# Shaping a nanobody against a Sciscionella DUF190 protein

The starting design is a nanobody (VHH) that sits against a mostly helical patch on a DUF190 domain-containing protein from Sciscionella.

Target sequence: MDTGEPGTRASIHLHDDDRCHGKPLFSEIVHRAAGEGLTGATVLHGCEGYGTSGALHTERLVSSWERMPVEVVLIDRPDRIAAFLDRIGPLITGCPVVLSEVRILRGARPAE

Starting nanobody: EVQLVESGGGLVQAGGSLRLSCVASGIDSDSVALAWYRQPPGNERDWVATIGEFITLYADSVKGRFTVSRDNAKNTLYLQMNSLEPEDTATYYCWDVDDEIWGQGTLVTVSS

Backbone model:
Amino acid sequence: MDTGEPGTRASIHLHDDDRCHGKPLFSEIVHRAAGEGLTGATVLHGCEGYGTSGALHTERLVSSWERMPVEVVLIDRPDRIAAFLDRIGPLITGCPVVLSEVRILRGARPAE
Amino acid sequence: EVQLVESGGGLVQAGGSLRLSCVASGIDSDSVALAWYRQPPGNERDWVATIGEFITLYADSVKGRFTVSRDNAKNTLYLQMNSLEPEDTATYYCWDVDDEIWGQGTLVTVSS
């Protein structure tokens, strides 16, 4: 019976205007994940949200208009996700990261 | 060049404790992520825990009972296993995430 392989889903929460050396931070994260051969990385752009900034204190949530929420989703084996997050730790110091245990039914990477 | 040698396995009664060690040689990195896996008799290898420079993660099945730690001066990874149950019976392997190298394994048998 194929119950899938154990995996970790990492969700990194940031904003579309966060930068890394002049480039969008979400793009840098994806490029690094690809460079290390992670199974996959997906950037999700939110249409509305708030974080720890206190944006709820504005009458119109104006800050969220210019700083749209972004989620970078990474899925791979737990050891690979842990190692990757550890390596990019300095880039995401202020970003909430949510981790979930999952089963990966079709997560095989061609080079693995 | 990289070698991983596990030790500390043995026979222990349920409720007991064991401490496993994994000595890594040939590693030049100060931020290498190391992991513990285990293979129960007749089953696939299961992830147990991963420790990096900033991040430590555990499988839900061992959380609260097992603690992973490392001594960078000795290039040694430890797994402290408490409240052992018969289901923890397995060969325990050390895994170097970046070099993708397994150790030889150490057998842990938990009797009821």

Numbering is sequential along each chain and follows no antibody scheme. The nanobody's Tyr37 and Trp95 hydrogen-bond to target Asp79, and its CDR2 backbone hydrogen-bonds to target Asp86. In CDR3, Asp98 and Glu100 form salt bridges with target Arg87 and Arg80.

All structures and outcomes here are computed predictions, plausible but untested by experiment. Every swap is in the nanobody, and each step is compared with the running best, initially the starting design.

## 1. G52N

Problem: Gly52 in CDR2 only grazes target Asp86. What happens when it becomes asparagine?

Solution: The modelled interface deteriorates sharply, and no reliable pose emerges. The loop may need glycine's flexibility, or may lack room for a side chain. The starting design stays.

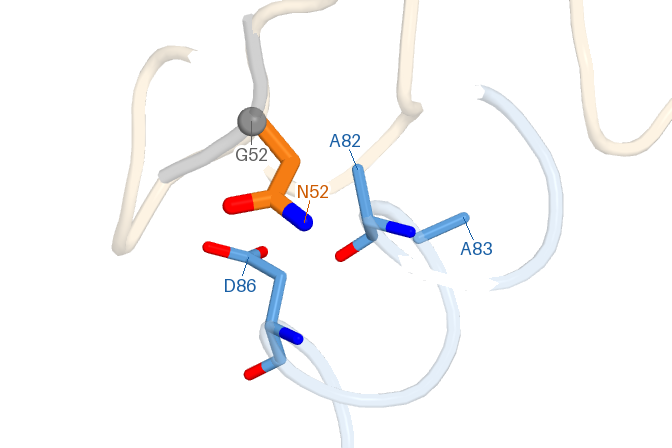
G52N is laid onto the earlier pose near target Ala82, Ala83 and Asp86, with the old residue gray, the new one orange and the target's residues blue. Dashes in these pictures mark polar contacts in a single prediction; a bond that most other predictions lack is treated as absent in the text.

## 2. T50S + L57F

Problem: In CDR2, Thr50 rests on target Ala82, and Leu57 on target Ala82 and Leu99. How do a smaller hydroxyl side chain and an aromatic ring fare?

Solution: The modelled interface holds about level, so neither swap is kept. Ser50 only brushes target Asp79 and Ala82. Phe57 keeps leucine's partners and reaches target Leu85, which the nanobody's Ile55 lets go. Gains and losses may cancel.

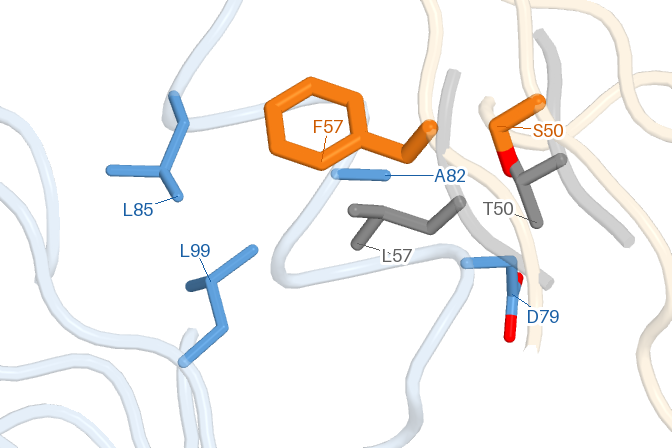
T50S + L57F is shown with target Asp79, Ala82, Leu85 and Leu99.

## 3. G52D + L57T + A59E

Problem: Gly52 grazes target Asp86, Leu57 lies against target Ala82 and Leu99, and Ala59 skims target Glu101. What does making them all polar do?

Solution: The swaps are dropped, as the modelled interface deteriorates badly and has no dependable pose. Both new acids would lie near target acids, and threonine offers less hydrophobic surface, but the causes cannot be separated.

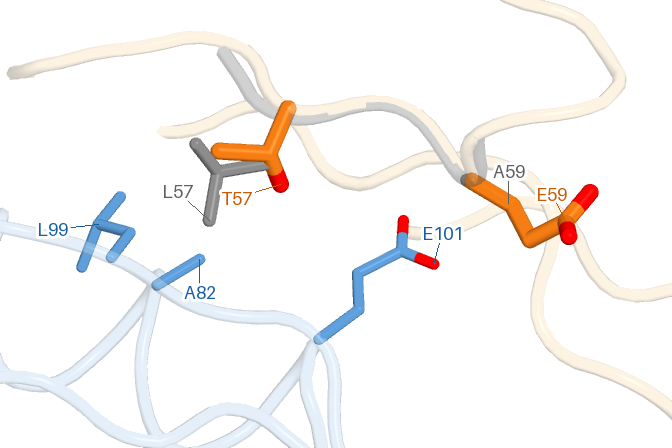
L57T + A59E is overlaid on the earlier pose beside target Ala82, Leu99 and Glu101.

## 4. T50A + I55V

Problem: Thr50 rests on target Ala82. Ile55 contacts target Leu85 and Asp86, with a backbone hydrogen bond to the latter. What follows from trimming both?

Solution: The modelled interface improves, making this the running best. Ala50 now meets target Asp79, and Val55 takes over target Ala82 and Leu99 from Leu57, which moves to target Pro78. Phe54 reaches target Gly89, and Lys63 forms a salt bridge with target Glu101 as Asp60 loses its backbone hydrogen bond there. Smaller side chains seem to let CDR2 resettle, though neither swap can claim the credit alone.

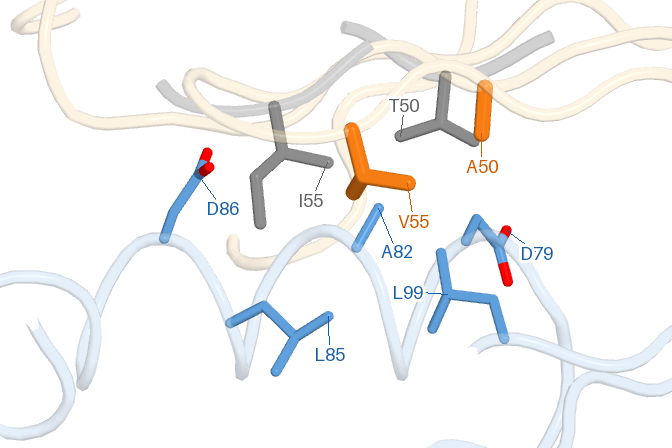
T50A + I55V appears with target Asp79, Ala82, Leu85, Asp86 and Leu99.

## 5. V32Y

Problem: Val32 in CDR1 lightly touches target Asp86. How does a large aromatic residue do here?

Solution: The modelled interface deteriorates, and Val32 stays. Tyrosine makes the same faint contact, so the contacts do not explain the decline.

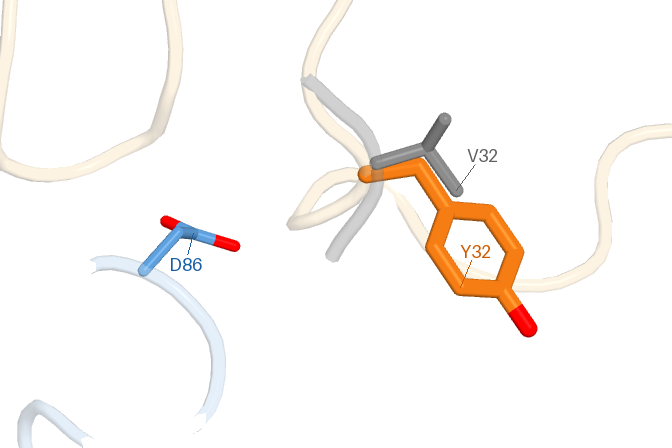
V32Y is shown beside target Asp86.

## 6. S31H + L57M + V97K

Problem: Ser31 has no lasting target contact, Leu57 leans on target Pro78, and Val97 in CDR3 nestles against target Asp79, Arg80 and Ala83. What comes of these larger or longer replacements?

Solution: The modelled interface deteriorates severely, leaving no trustworthy pose, and all are discarded. A lysine in valine's snug site beside target Arg80 is a plausible cause, but it is not tested alone.

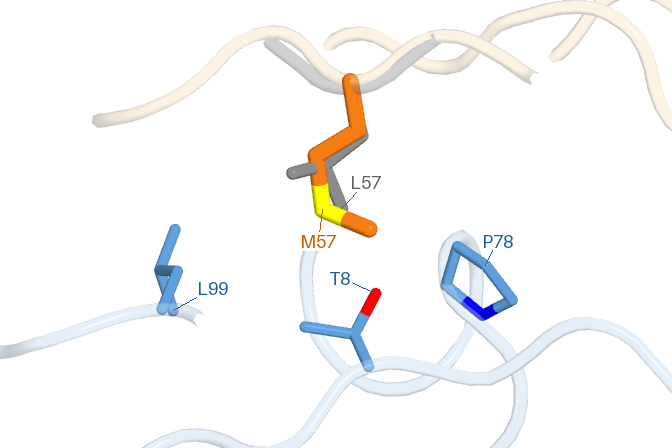
L57M is placed on the earlier pose near target Thr8, Pro78 and Leu99.

## 7. A35F + A50M + L57T

Problem: Ala35 skims target Asp79, Ala50 sits against it, and Leu57 contacts target Pro78. What if both alanines grow while the leucine shrinks?

Solution: A steep deterioration of the modelled interface leaves the running best unchanged. No convincing pose forms. The bulky pair may crowd target Asp79, although L57T could also contribute.

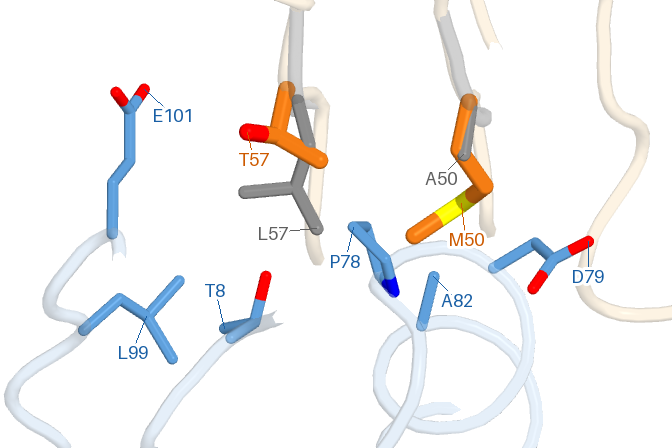
A50M + L57T is superimposed on the earlier pose, with target residues including Pro78, Asp79, Ala82 and Leu99.

## 8. F54I

Problem: Phe54 in CDR2 lies against target Asp86 and Gly89. What does a branched aliphatic side chain change?

Solution: The modelled interface improves, and F54I joins the running best. Ile54 gives up the ring's packing but makes a backbone hydrogen bond to target Asp86, and neighbouring Glu53 now presses against that aspartate. Removing the ring probably lets the loop sit closer.

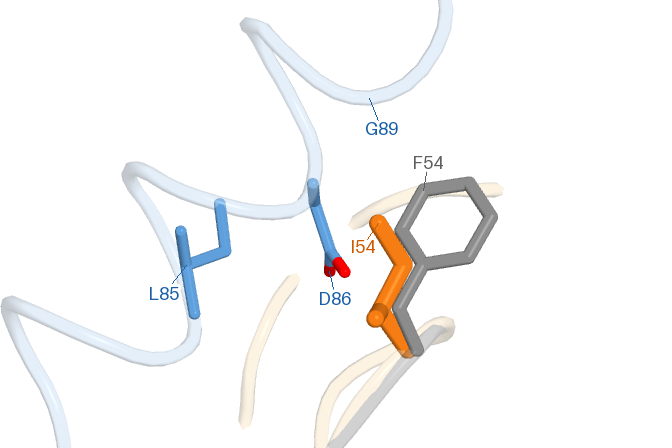
F54I is drawn with target Leu85, Asp86 and Gly89.

## 9. G52D + L57D + Y58F

Problem: Gly52 brushes target Ala82 and Asp86, Leu57 rests on target Pro78, and Tyr58 grazes target Glu101. What is the effect of adding acids and removing a hydroxyl?

Solution: The modelled interface deteriorates greatly, with no reliable pose, and nothing carries forward. Losing glycine again is one suspect, and putting a charge against the nonpolar proline is another.

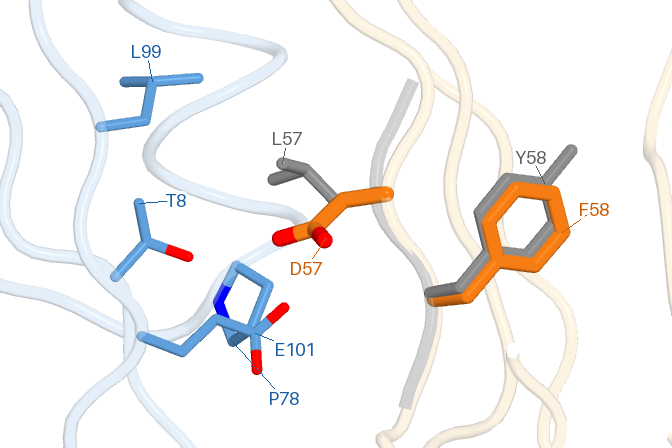
L57D + Y58F is laid onto the earlier pose near target Thr8, Pro78, Leu99 and Glu101.

## 10. S29A + V32Y + E53K

Problem: Ser29 and Val32 have no lasting target contact at this point. Glu53 lies against target Asp86 and hydrogen-bonds to it through the backbone. How does reversing its charge, alongside the CDR1 swaps, turn out?

Solution: All three enter the running best, because the modelled interface improves. Ala29 stays clear, Tyr32 grazes target Asp86, and Lys53 keeps glutamate's contacts. Relief of repulsion between acids is a reasonable guess, especially as V32Y alone hurt in step 5, but no variant isolates E53K.

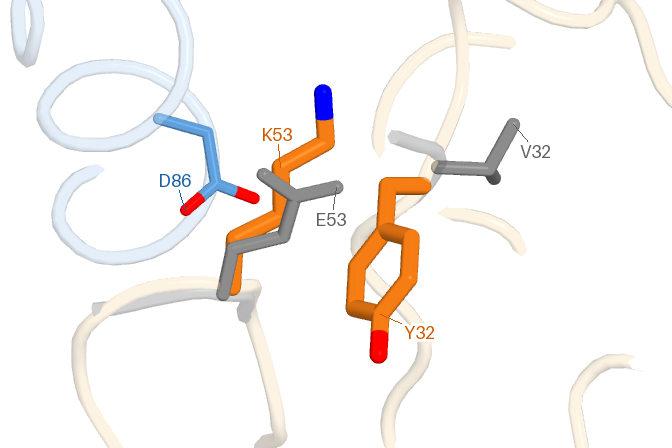
V32Y + E53K is shown around target Asp86.

## 11. G52F + V97A + D98E

Problem: Gly52 skims target Ala82 and Asp86, Val97 fits against target Asp79, Arg80 and Ala83, and Asp98 pairs with target Arg87. What does resizing each one do?

Solution: The modelled interface deteriorates heavily and loses any dependable pose, so the set is rejected. A ring at position 52 could be enough, which leaves the CDR3 swaps hard to judge.

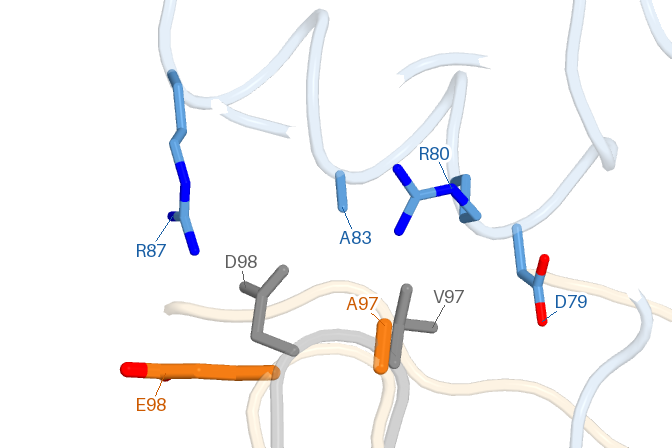
V97A + D98E is overlaid on the earlier pose with target Asp79, Arg80, Ala83 and Arg87.

## 12. G52D

Problem: Gly52 lies just within reach of target Ala82 and Asp86. How does aspartate fare by itself?

Solution: Glycine stays, since the modelled interface deteriorates drastically, without a credible pose. This swap could thus account for steps 3 and 9. Neutral asparagine fared similarly, so charge is unlikely to be the whole cause.

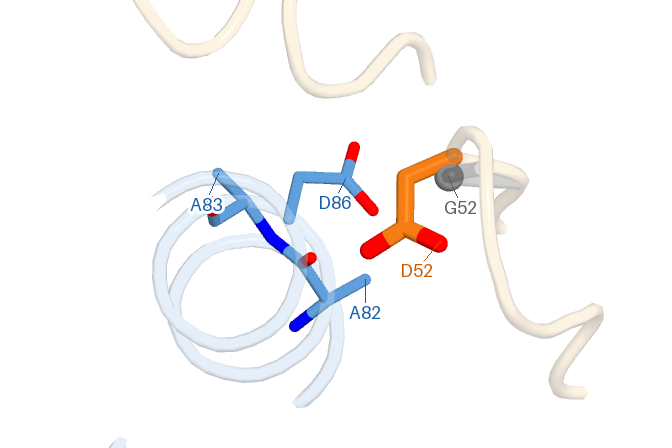
G52D is placed on the earlier pose by target Ala82, Ala83 and Asp86.

## 13. D30A

Problem: Asp30 in CDR1 makes glancing contact with target Arg87. What happens without its charge?

Solution: The modelled interface is essentially unchanged, and the swap is not adopted. Ala30 has no lasting target contact, suggesting that the aspartate adds little.

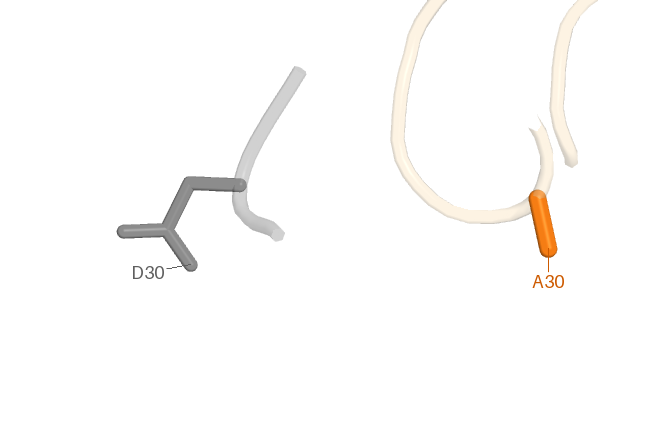
D30A is shown with the old binder laid onto the new pose and no target residue close enough to draw.

## 14. A50L

Problem: Ala50 sits against target Asp79. What does a larger hydrophobic side chain do there?

Solution: The modelled interface deteriorates sharply, so alanine remains. No reliable pose is found. Alanine, serine and threonine are accommodated while the leucine and methionine variants are not, which points to limited space.

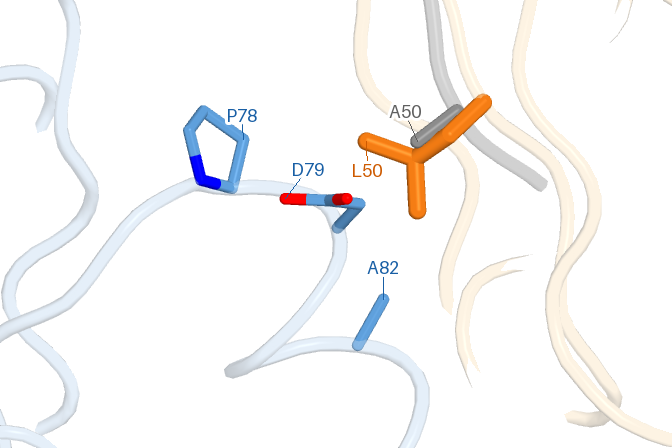
A50L appears with target Pro78, Asp79 and Ala82.

## 15. G52R

Problem: Gly52 brushes target Ala82 and the acidic Asp86. How does a positive side chain compare?

Solution: Deterioration of the modelled interface is again severe, with no trustworthy pose, and the swap is discarded. Neutral, acidic and basic replacements all fare alike, implicating space or backbone shape.

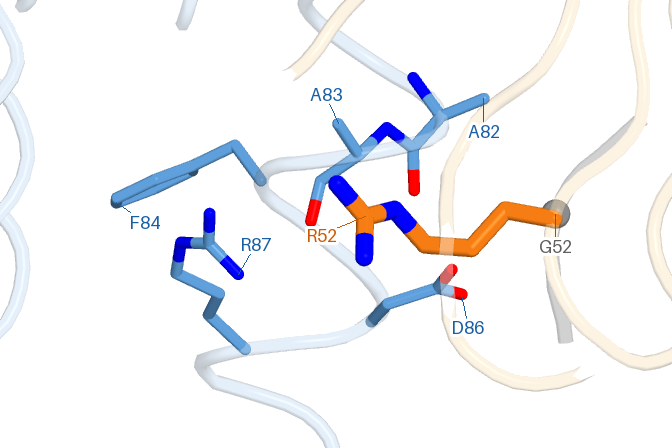
G52R is superimposed on the earlier pose near target Ala82, Ala83, Phe84, Asp86 and Arg87.

## 16. D30Y

Problem: Asp30 only grazes target Arg87. What difference does an aromatic ring make?

Solution: The modelled interface neither improves nor deteriorates appreciably, and Asp30 stays. Like alanine, tyrosine finds no steady partner, so this position probably lies outside the working interface.

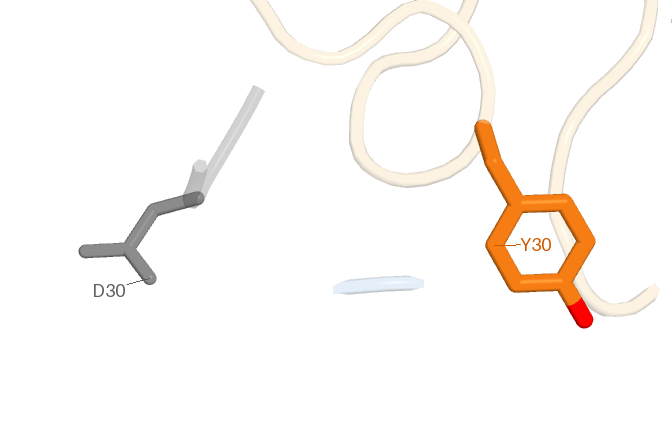
D30Y is shown with the old binder laid onto the new pose and no target residue near enough to include.

## 17. I54H

Problem: Ile54 now rests on target Leu85 and hydrogen-bonds through its backbone to target Asp86. What does a polar ring do in its place?

Solution: The modelled interface deteriorates greatly, and isoleucine is retained. His54 keeps the hydrogen bond but trades target Leu85 for packing on Asp86. Although Asp60 gains contact with target Glu101, packing is lost between Lys53 and target Asp86, Val55 and target Leu99, and Val97 and target Ala83. Both rings tried here lean on the aspartate and may displace the loop, with polar histidine apparently the poorer fit.

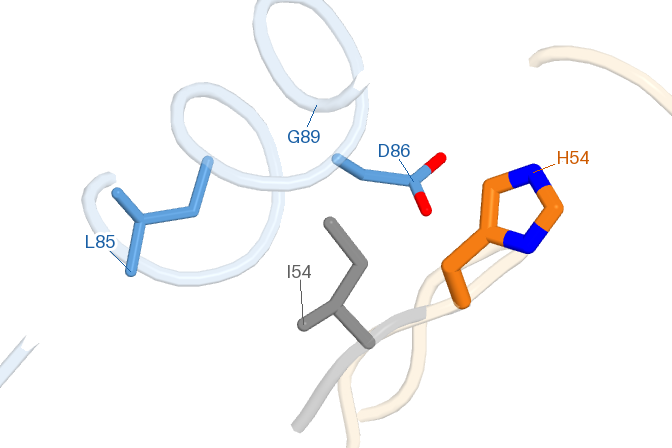
I54H is drawn with target Leu85, Asp86 and Gly89.

## What this target wants

The overall best is the design from step 10, carrying S29A + V32Y + T50A + E53K + F54I + I55V. Its modelled interface is greatly improved over the start and is predicted with confidence.

Final nanobody: EVQLVESGGGLVQAGGSLRLSCVASGIDADSYALAWYRQPPGNERDWVAAIGKIVTLYADSVKGRFTVSRDNAKNTLYLQMNSLEPEDTATYYCWDVDDEIWGQGTLVTVSS

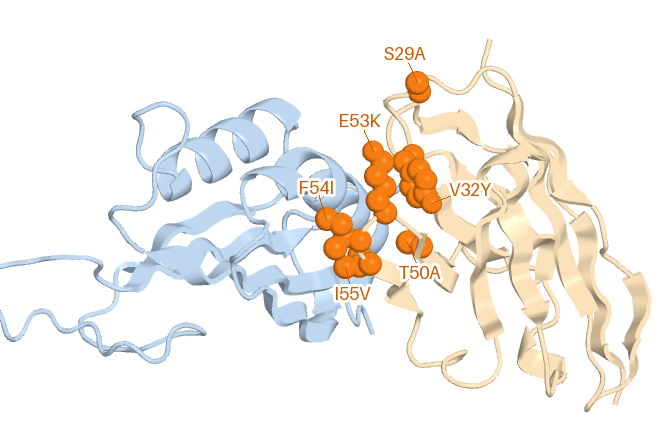
The final complex has the target in pale blue, the nanobody in pale orange and the side chains that differ from the start as orange spheres.

The predictions favor surrounding target Asp79 with hydrogen-bonding Tyr37 and Trp95, small Ala35 and Ala50, and compact Val97. In CDR2, they favor Gly52 followed by a backbone that hydrogen-bonds to target Asp86. Modest aliphatic side chains suit the nearby nonpolar surface: Ile54 on target Leu85, Val55 on target Ala82 and Leu99, and Leu57 beside Trp47 on target Pro78. Lysine at position 53 looks suitable, though it is only tested in combination.

Around this core, the model pairs Asp98 with target Arg87, Glu100 with target Arg109 and Lys63 with target Glu101, while Trp95 and Trp102 hold target Ala111 and Glu112. These contacts are not probed individually.

The predictions argue against replacing Gly52, adding bulk at position 50 or placing histidine at position 54, and they are largely indifferent to the swaps tried at position 30.